The target is an Hpt domain-containing protein from Cognatishimia: MMQGTEADKSAILQAGLAKIRERFISSIDGRIEEFCALLERLENPETEESACLDIRAEAHKLHGICGSVGFPRMGALAAQLEQHIDSLVAGPRPLNTDFVDELLNTLMDEMEQSLDGAA

The starting design is a 93-residue minibinder: SALDDADDAIRLLEEKKDLPYSKALQIKLRRAALRYVKSLRDDVRARFGPDGPNTPAGKAVQAFAKETSELIRGGQYEPLLVKLKEARAAIQS

Predicted starting complex, target first:
Amino acid sequence: MMQGTEADKSAILQAGLAKIRERFISSIDGRIEEFCALLERLENPETEESACLDIRAEAHKLHGICGSVGFPRMGALAAQLEQHIDSLVAGPRPLNTDFVDELLNTLMDEMEQSLDGAA
Amino acid sequence: SALDDADDAIRLLEEKKDLPYSKALQIKLRRAALRYVKSLRDDVRARFGPDGPNTPAGKAVQAFAKETSELIRGGQYEPLLVKLKEARAAIQS
Repeated sequence: MMQGTEADKSAILQAGLAKIRERFISSIDGRIEEFCALLERLENPETEESACLDIRAEAHKLHGICGSVGFPRMGALAAQLEQHIDSLVAGPRPLNTDFVDELLNTLMDEMEQSLDGAA
Repeated sequence: SALDDADDAIRLLEEKKDLPYSKALQIKLRRAALRYVKSLRDDVRARFGPDGPNTPAGKAVQAFAKETSELIRGGQYEPLLVKLKEARAAIQS
């Protein structure tokens, strides 16, 4: 029979991951609201570059969380968005942010699907 | 397309107008507004180039963007839906 401490450690780990996943799902609508606010800033030339950098930062946070809570498609989209912005801001000006908009909307489509719980 | 997805969201909101707007529906409406603003800005840029924002059309798009942003901040989702339907009709003409 397994020691109680090994079974307890496994159960504690699974409960902890489930709790983190629940908190992540409950955070999704707020994250979408922030991305929408960033898209508004992205359309304003005075705030366009700072909006790109803030989008990158939020995508980076999502990528880091998604791996541990079982959202691989969302994580992959977040990583793609971050990588695109890295390449974009390293390149020449003016920035062409059309693909940032496209990738971010694709990511938000995936995030909305997680709210439905059917995915 | 992104515009087709926005149109679908607007139709769903119209079908549920007698219901309280859920957070999910509010998000879809806000995203639809942003998609229409971007579409209008892209059209102005295609027609008038880099000086597009200074044209009457560009200024009208800026006014539309400001109005939709204010309606969202105020939680005024029924007037926002009306505004988006007007924008859809203008884009399609």

The site is helical and acidic, with target D29, E33, E40, E43, D109 and E112 surrounding the nonpolar I32, C36, L39 and M108. The binder meets it mainly through helix 2. All structures and effects on binding described here are computed, not measured. Mutations are always in the binder, and each mutant is built from and compared with the reference, the best design so far.

Q: What do K23→R and L34→R, both in helix 2, do?

A: The mutant scores far below the reference. Binder K23 originally rests on target D29, and L34 on target C36, L39 and E40; afterwards, no reliable binding mode emerges. A charged arginine may suit leucine's largely nonpolar patch poorly, though this pair cannot assign blame.

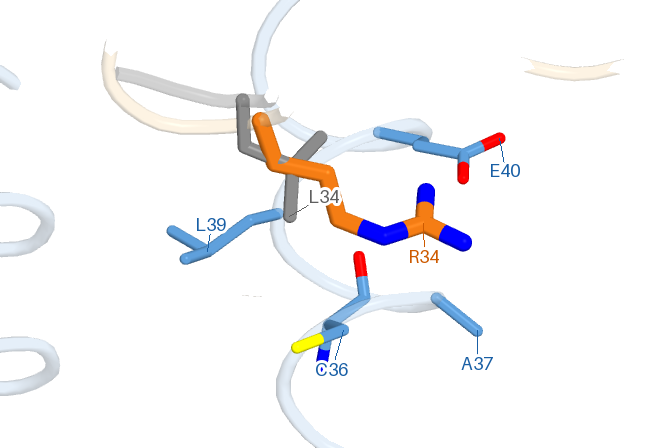
L34→R overlaid on the reference pose, with the old side chain gray, the new one orange, and target C36, A37, L39 and E40 blue. Throughout, dashed lines are the polar contacts of just the one model drawn; the description keeps to bonds found in a majority of the models.

Q: What about L12→V in helix 1 with L19→D in a loop?

A: The pair is predicted to be neutral, and the reference stays. Neither position consistently touches the target, before or after.

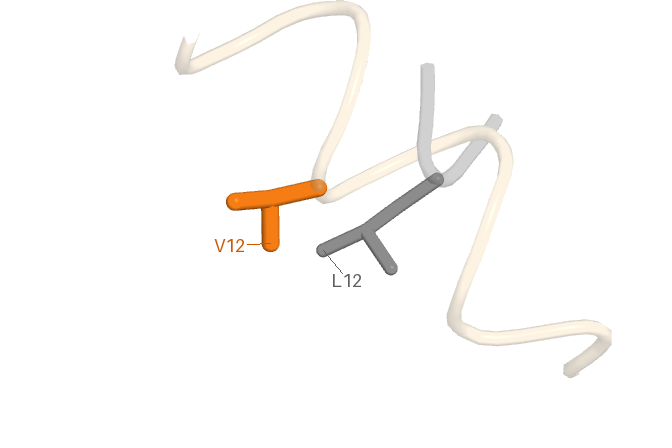
L12→V, with no target residue near enough to draw.

Q: How does R30→Y in helix 2 fare with K66→D in helix 3?

A: This mutant scores above the reference and replaces it. Binder Y30 lies against target C36 as arginine did, but trades a salt bridge with target E40 for hydrogen bonds to E40 and the A37 backbone. Binder position 66 has no lasting contact either way, so tyrosine's fit is the likelier, though unisolated, cause.

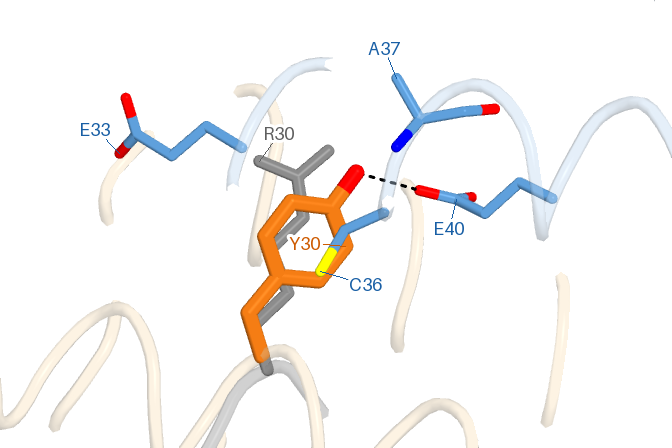
R30→Y beside target E33, C36, A37 and E40.

Q: What follows from Q26→E and Y30→R in helix 2?

A: They are predicted to be deleterious. Binder position 26, previously free of contacts, brings a negative charge near target E33. Binder R30 regains its salt bridge but gives up tyrosine's hydrogen bonds. Links from binder R35 to target D109 and binder S69 to target E40 also vanish, so repulsion and lost bonds may both contribute.

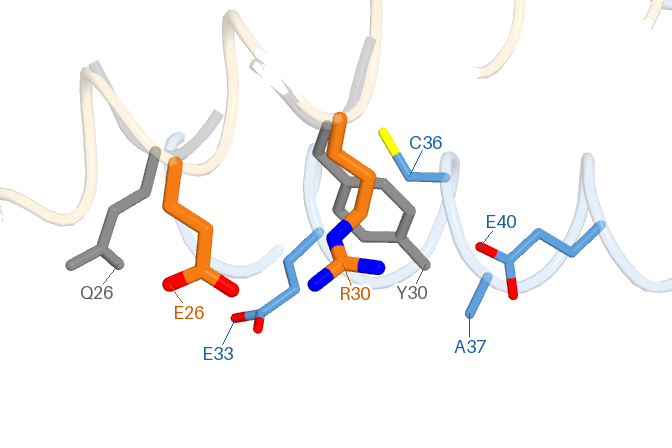
Y30→R and Q26→E with target E33, C36, A37 and E40.

Q: And I27→N with L34→M, along the same helix?

A: The result scores below the reference. Binder I27 nestles against target D29, I32 and E33, whereas asparagine touches I32 and hydrogen-bonds to the D29 backbone. Binder M34 only grazes target E40, leaving C36 and L39. The branched hydrophobic residues probably fit this surface more closely.

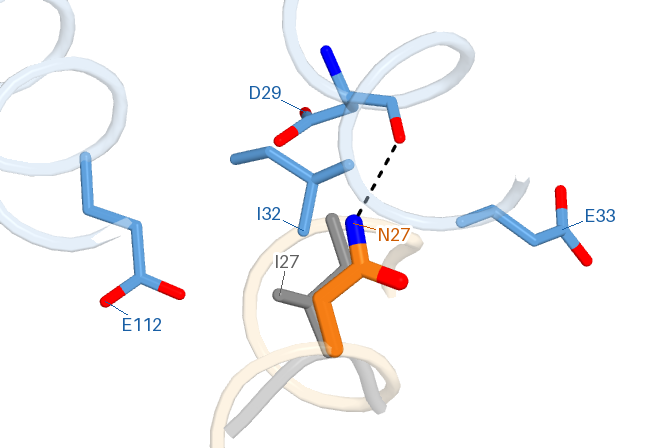
I27→N among target D29, I32, E33 and E112.

Q: What if helix 2 takes K23→L and K28→F?

A: The change is predicted to be strongly deleterious. Binder L23 still touches target D29 but loses lysine's salt bridge to target E33. Binder F28 gives up the bridge to target E112 and finds no new partner. Removing positive charges opposite an acidic surface plausibly explains the drop.

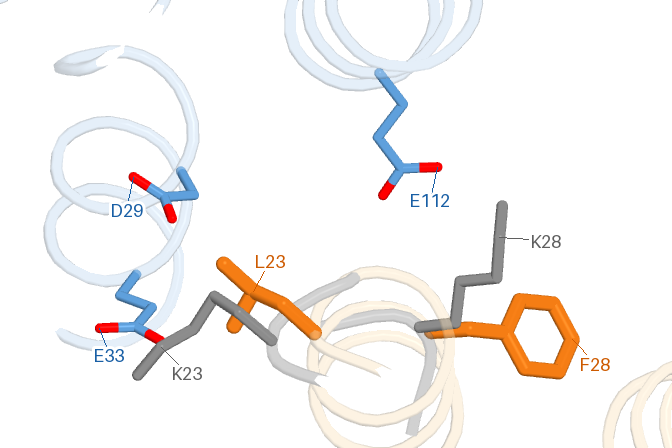
K23→L and K28→F with target D29, E33 and E112.

Q: How do K23→E and R31→S, also in helix 2, compare?

A: They score far below the reference. Binder R31 normally hydrogen-bonds to the side chain and backbone of target N105, lies on M108, and pairs with D109 and E112. The mutant cannot be placed confidently. Serine is probably too short for that network, and binder E23 may repel target D29 and E33.

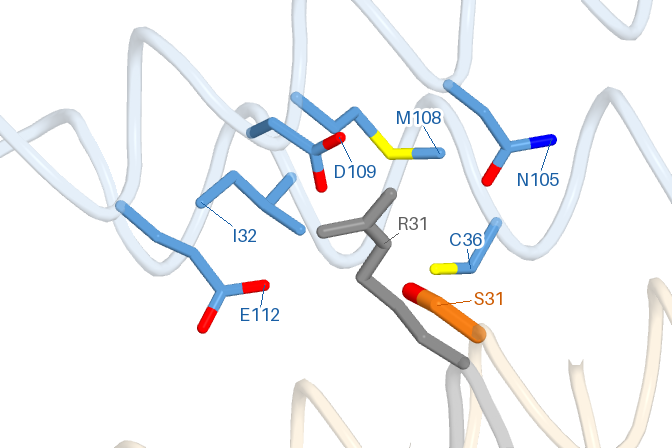
R31→S overlaid on the reference pose, near target N105, M108, D109 and E112.

Q: What happens with Y30→R and, further along helix 2, R41→H?

A: The mutant scores below the reference. Binder R30 again exchanges tyrosine's hydrogen bonds for a salt bridge with target E40. Binder H41 stays against target E43 without arginine's salt bridge, as expected of a shorter, mostly uncharged side chain. Either change could matter.

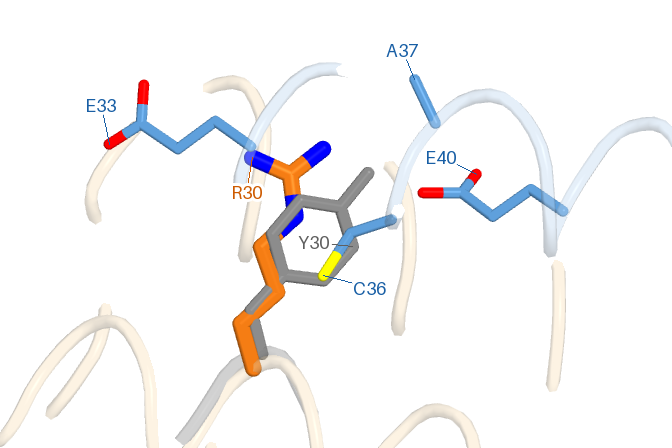
Y30→R facing target E33, C36, A37 and E40.

Q: Where do K23→D and R31→H leave the design?

A: It scores far below the reference. Binder D23 loses the bridge to target E33 and sits near the like-charged D29. Binder H31 still reaches target N105, M108 and E112, but forms no salt bridges. Poorer charge matching is a likely cause.

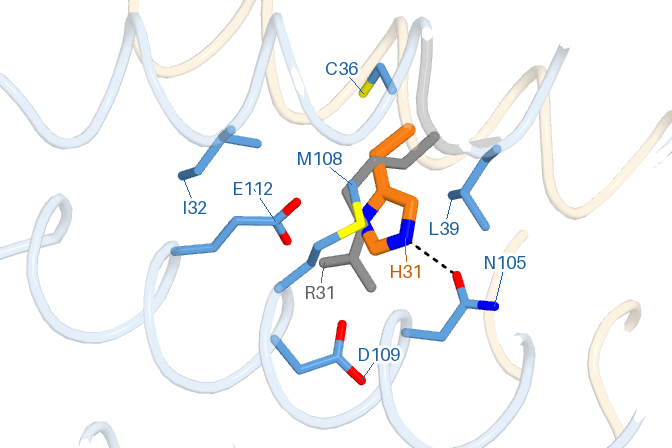
R31→H near target N105, M108, D109 and E112.

Q: What is the effect of R31→I with Y77→N in helix 4?

A: It is predicted to be strongly deleterious, and no dependable complex forms in the model. Isoleucine cannot supply arginine's polar bonds. Binder Y77 has no stable target contact, although replacing it might disturb the binder's fold.

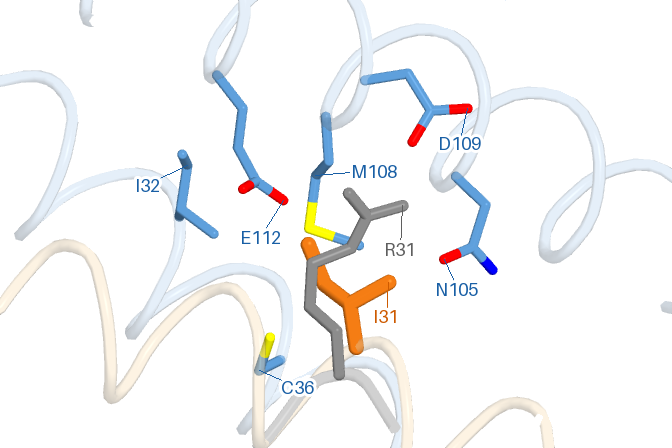
R31→I overlaid on the reference pose, beside target N105, M108, D109 and E112.

Q: How about Q26→Y with R31→M?

A: This pair scores below the reference. Binder Y26 gains a contact with target E33, while M31 lies on target I32 and M108 without arginine's polar network. Added packing and new bonds elsewhere, including binder R73 to target E40, apparently fail to compensate fully.

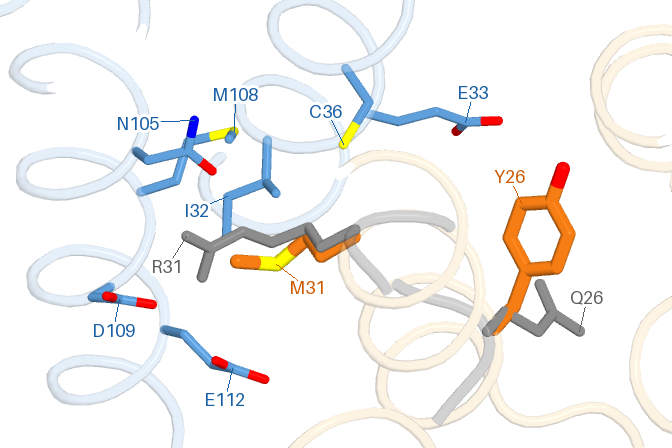
R31→M and Q26→Y with target I32, E33, N105, M108, D109 and E112.

Q: What comes of R31→N and R41→A?

A: The mutant scores far below the reference, and its position on the target is uncertain. Both binder arginines are gone, which presumably removes their attraction to target D109, E112 and E43.

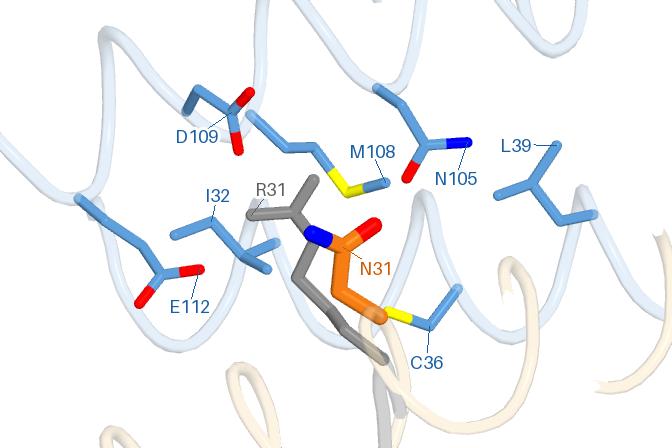
R31→N overlaid on the reference pose, among target N105, M108, D109 and E112.

Q: And K23→P together with Y30→N?

A: These are predicted to be deleterious. Binder P23 and N30 still touch target D29 and C36, respectively, but the salt bridge to target E33 and hydrogen bonds to A37 and E40 disappear. Binder R35 and R41 lose their salt bridges too, suggesting a wider loosening.

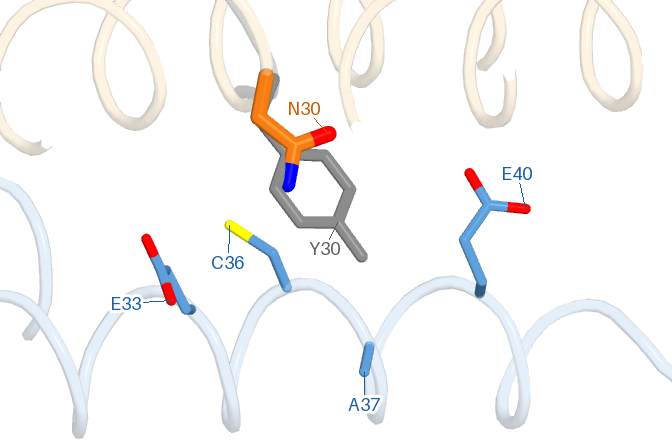
Y30→N beside target E33, C36, A37 and E40.

Q: What do L13→A in helix 1 and L19→Q in the loop do?

A: They are predicted to be beneficial, and the mutant becomes the reference. Neither position holds a target contact before or after, so the contacts do not explain the gain.

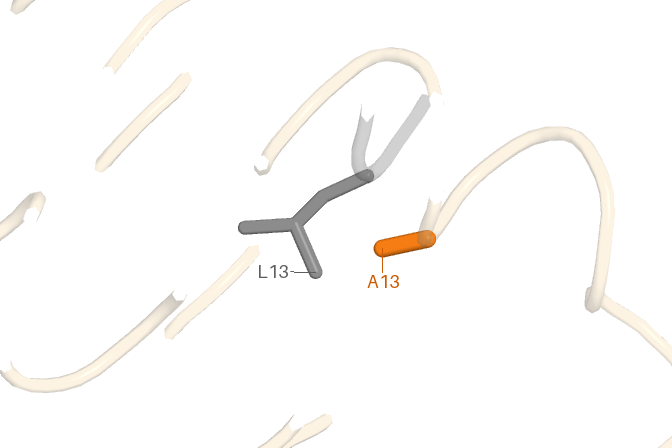
L13→A, with no target residue close enough to show.

Q: How does K23→R fare with Y77→F?

A: It scores about level with the reference, which is retained. Binder R23 keeps lysine's contacts and adds a salt bridge to target D29, while binder position 77 remains off the interface. This tolerance suggests that L34→R drives the first mutant's drop, although the background differs.

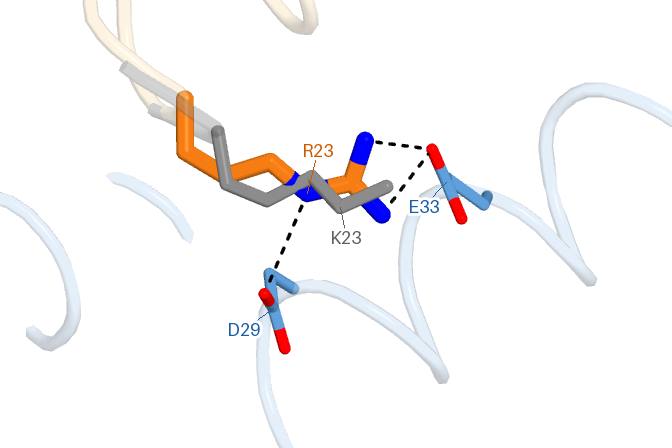
K23→R next to target D29 and E33.

Q: What results from Y30→H and R31→V?

A: The combination is predicted to be strongly deleterious, with no trustworthy bound arrangement. Valine cannot reproduce arginine's bonds to target N105, D109 and E112, and histidine may not reach target A37 and E40 as tyrosine does.

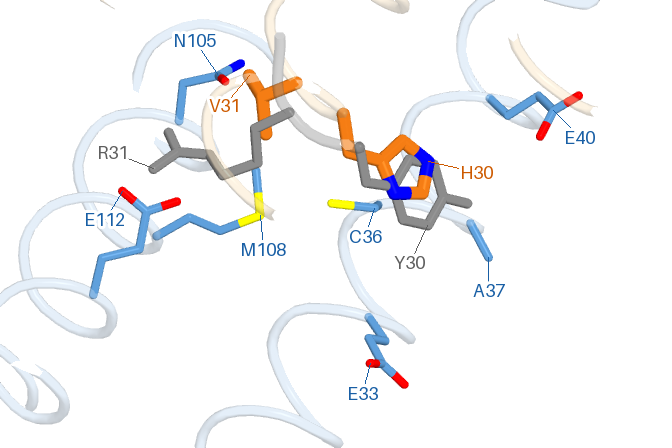
R31→V and Y30→H overlaid on the reference pose, with target C36, A37, E40, N105, M108 and E112.

The best design carries R30→Y, K66→D, L13→A and L19→Q, scores far above the start, and has a confidently predicted interface: SALDDADDAIRLAEEKKDQPYSKALQIKLYRAALRYVKSLRDDVRARFGPDGPNTPAGKAVQAFADETSELIRGGQYEPLLVKLKEARAAIQS

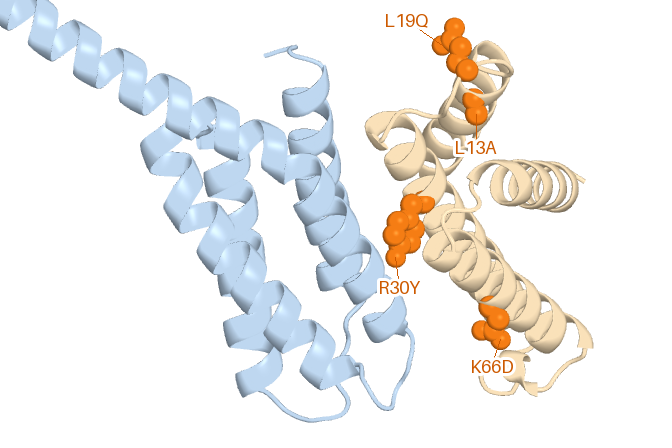
The final complex, with the target pale blue, the binder pale orange, and side chains that differ from the start as orange spheres.

Against this target, the predictions favor a helix that combines long positive side chains with close hydrophobic packing. Binder R31 appears central, engaging target N105, M108, D109 and E112; every mutant replacing it scores lower, though each carries another mutation. The favored binder also has lysine or arginine at 23 for target D29 and E33, K28 for target E112, R35 for target D109, and R41 for target E43. Binder I27 and L34 cover target I32, C36 and L39, while tyrosine at binder position 30 combines packing with hydrogen bonds to target A37 and E40.

The predictions argue against acidic residues at binder positions 23 and 26, polar or charged replacements for I27 and L34, and shortening or neutralizing the side chains that form salt bridges.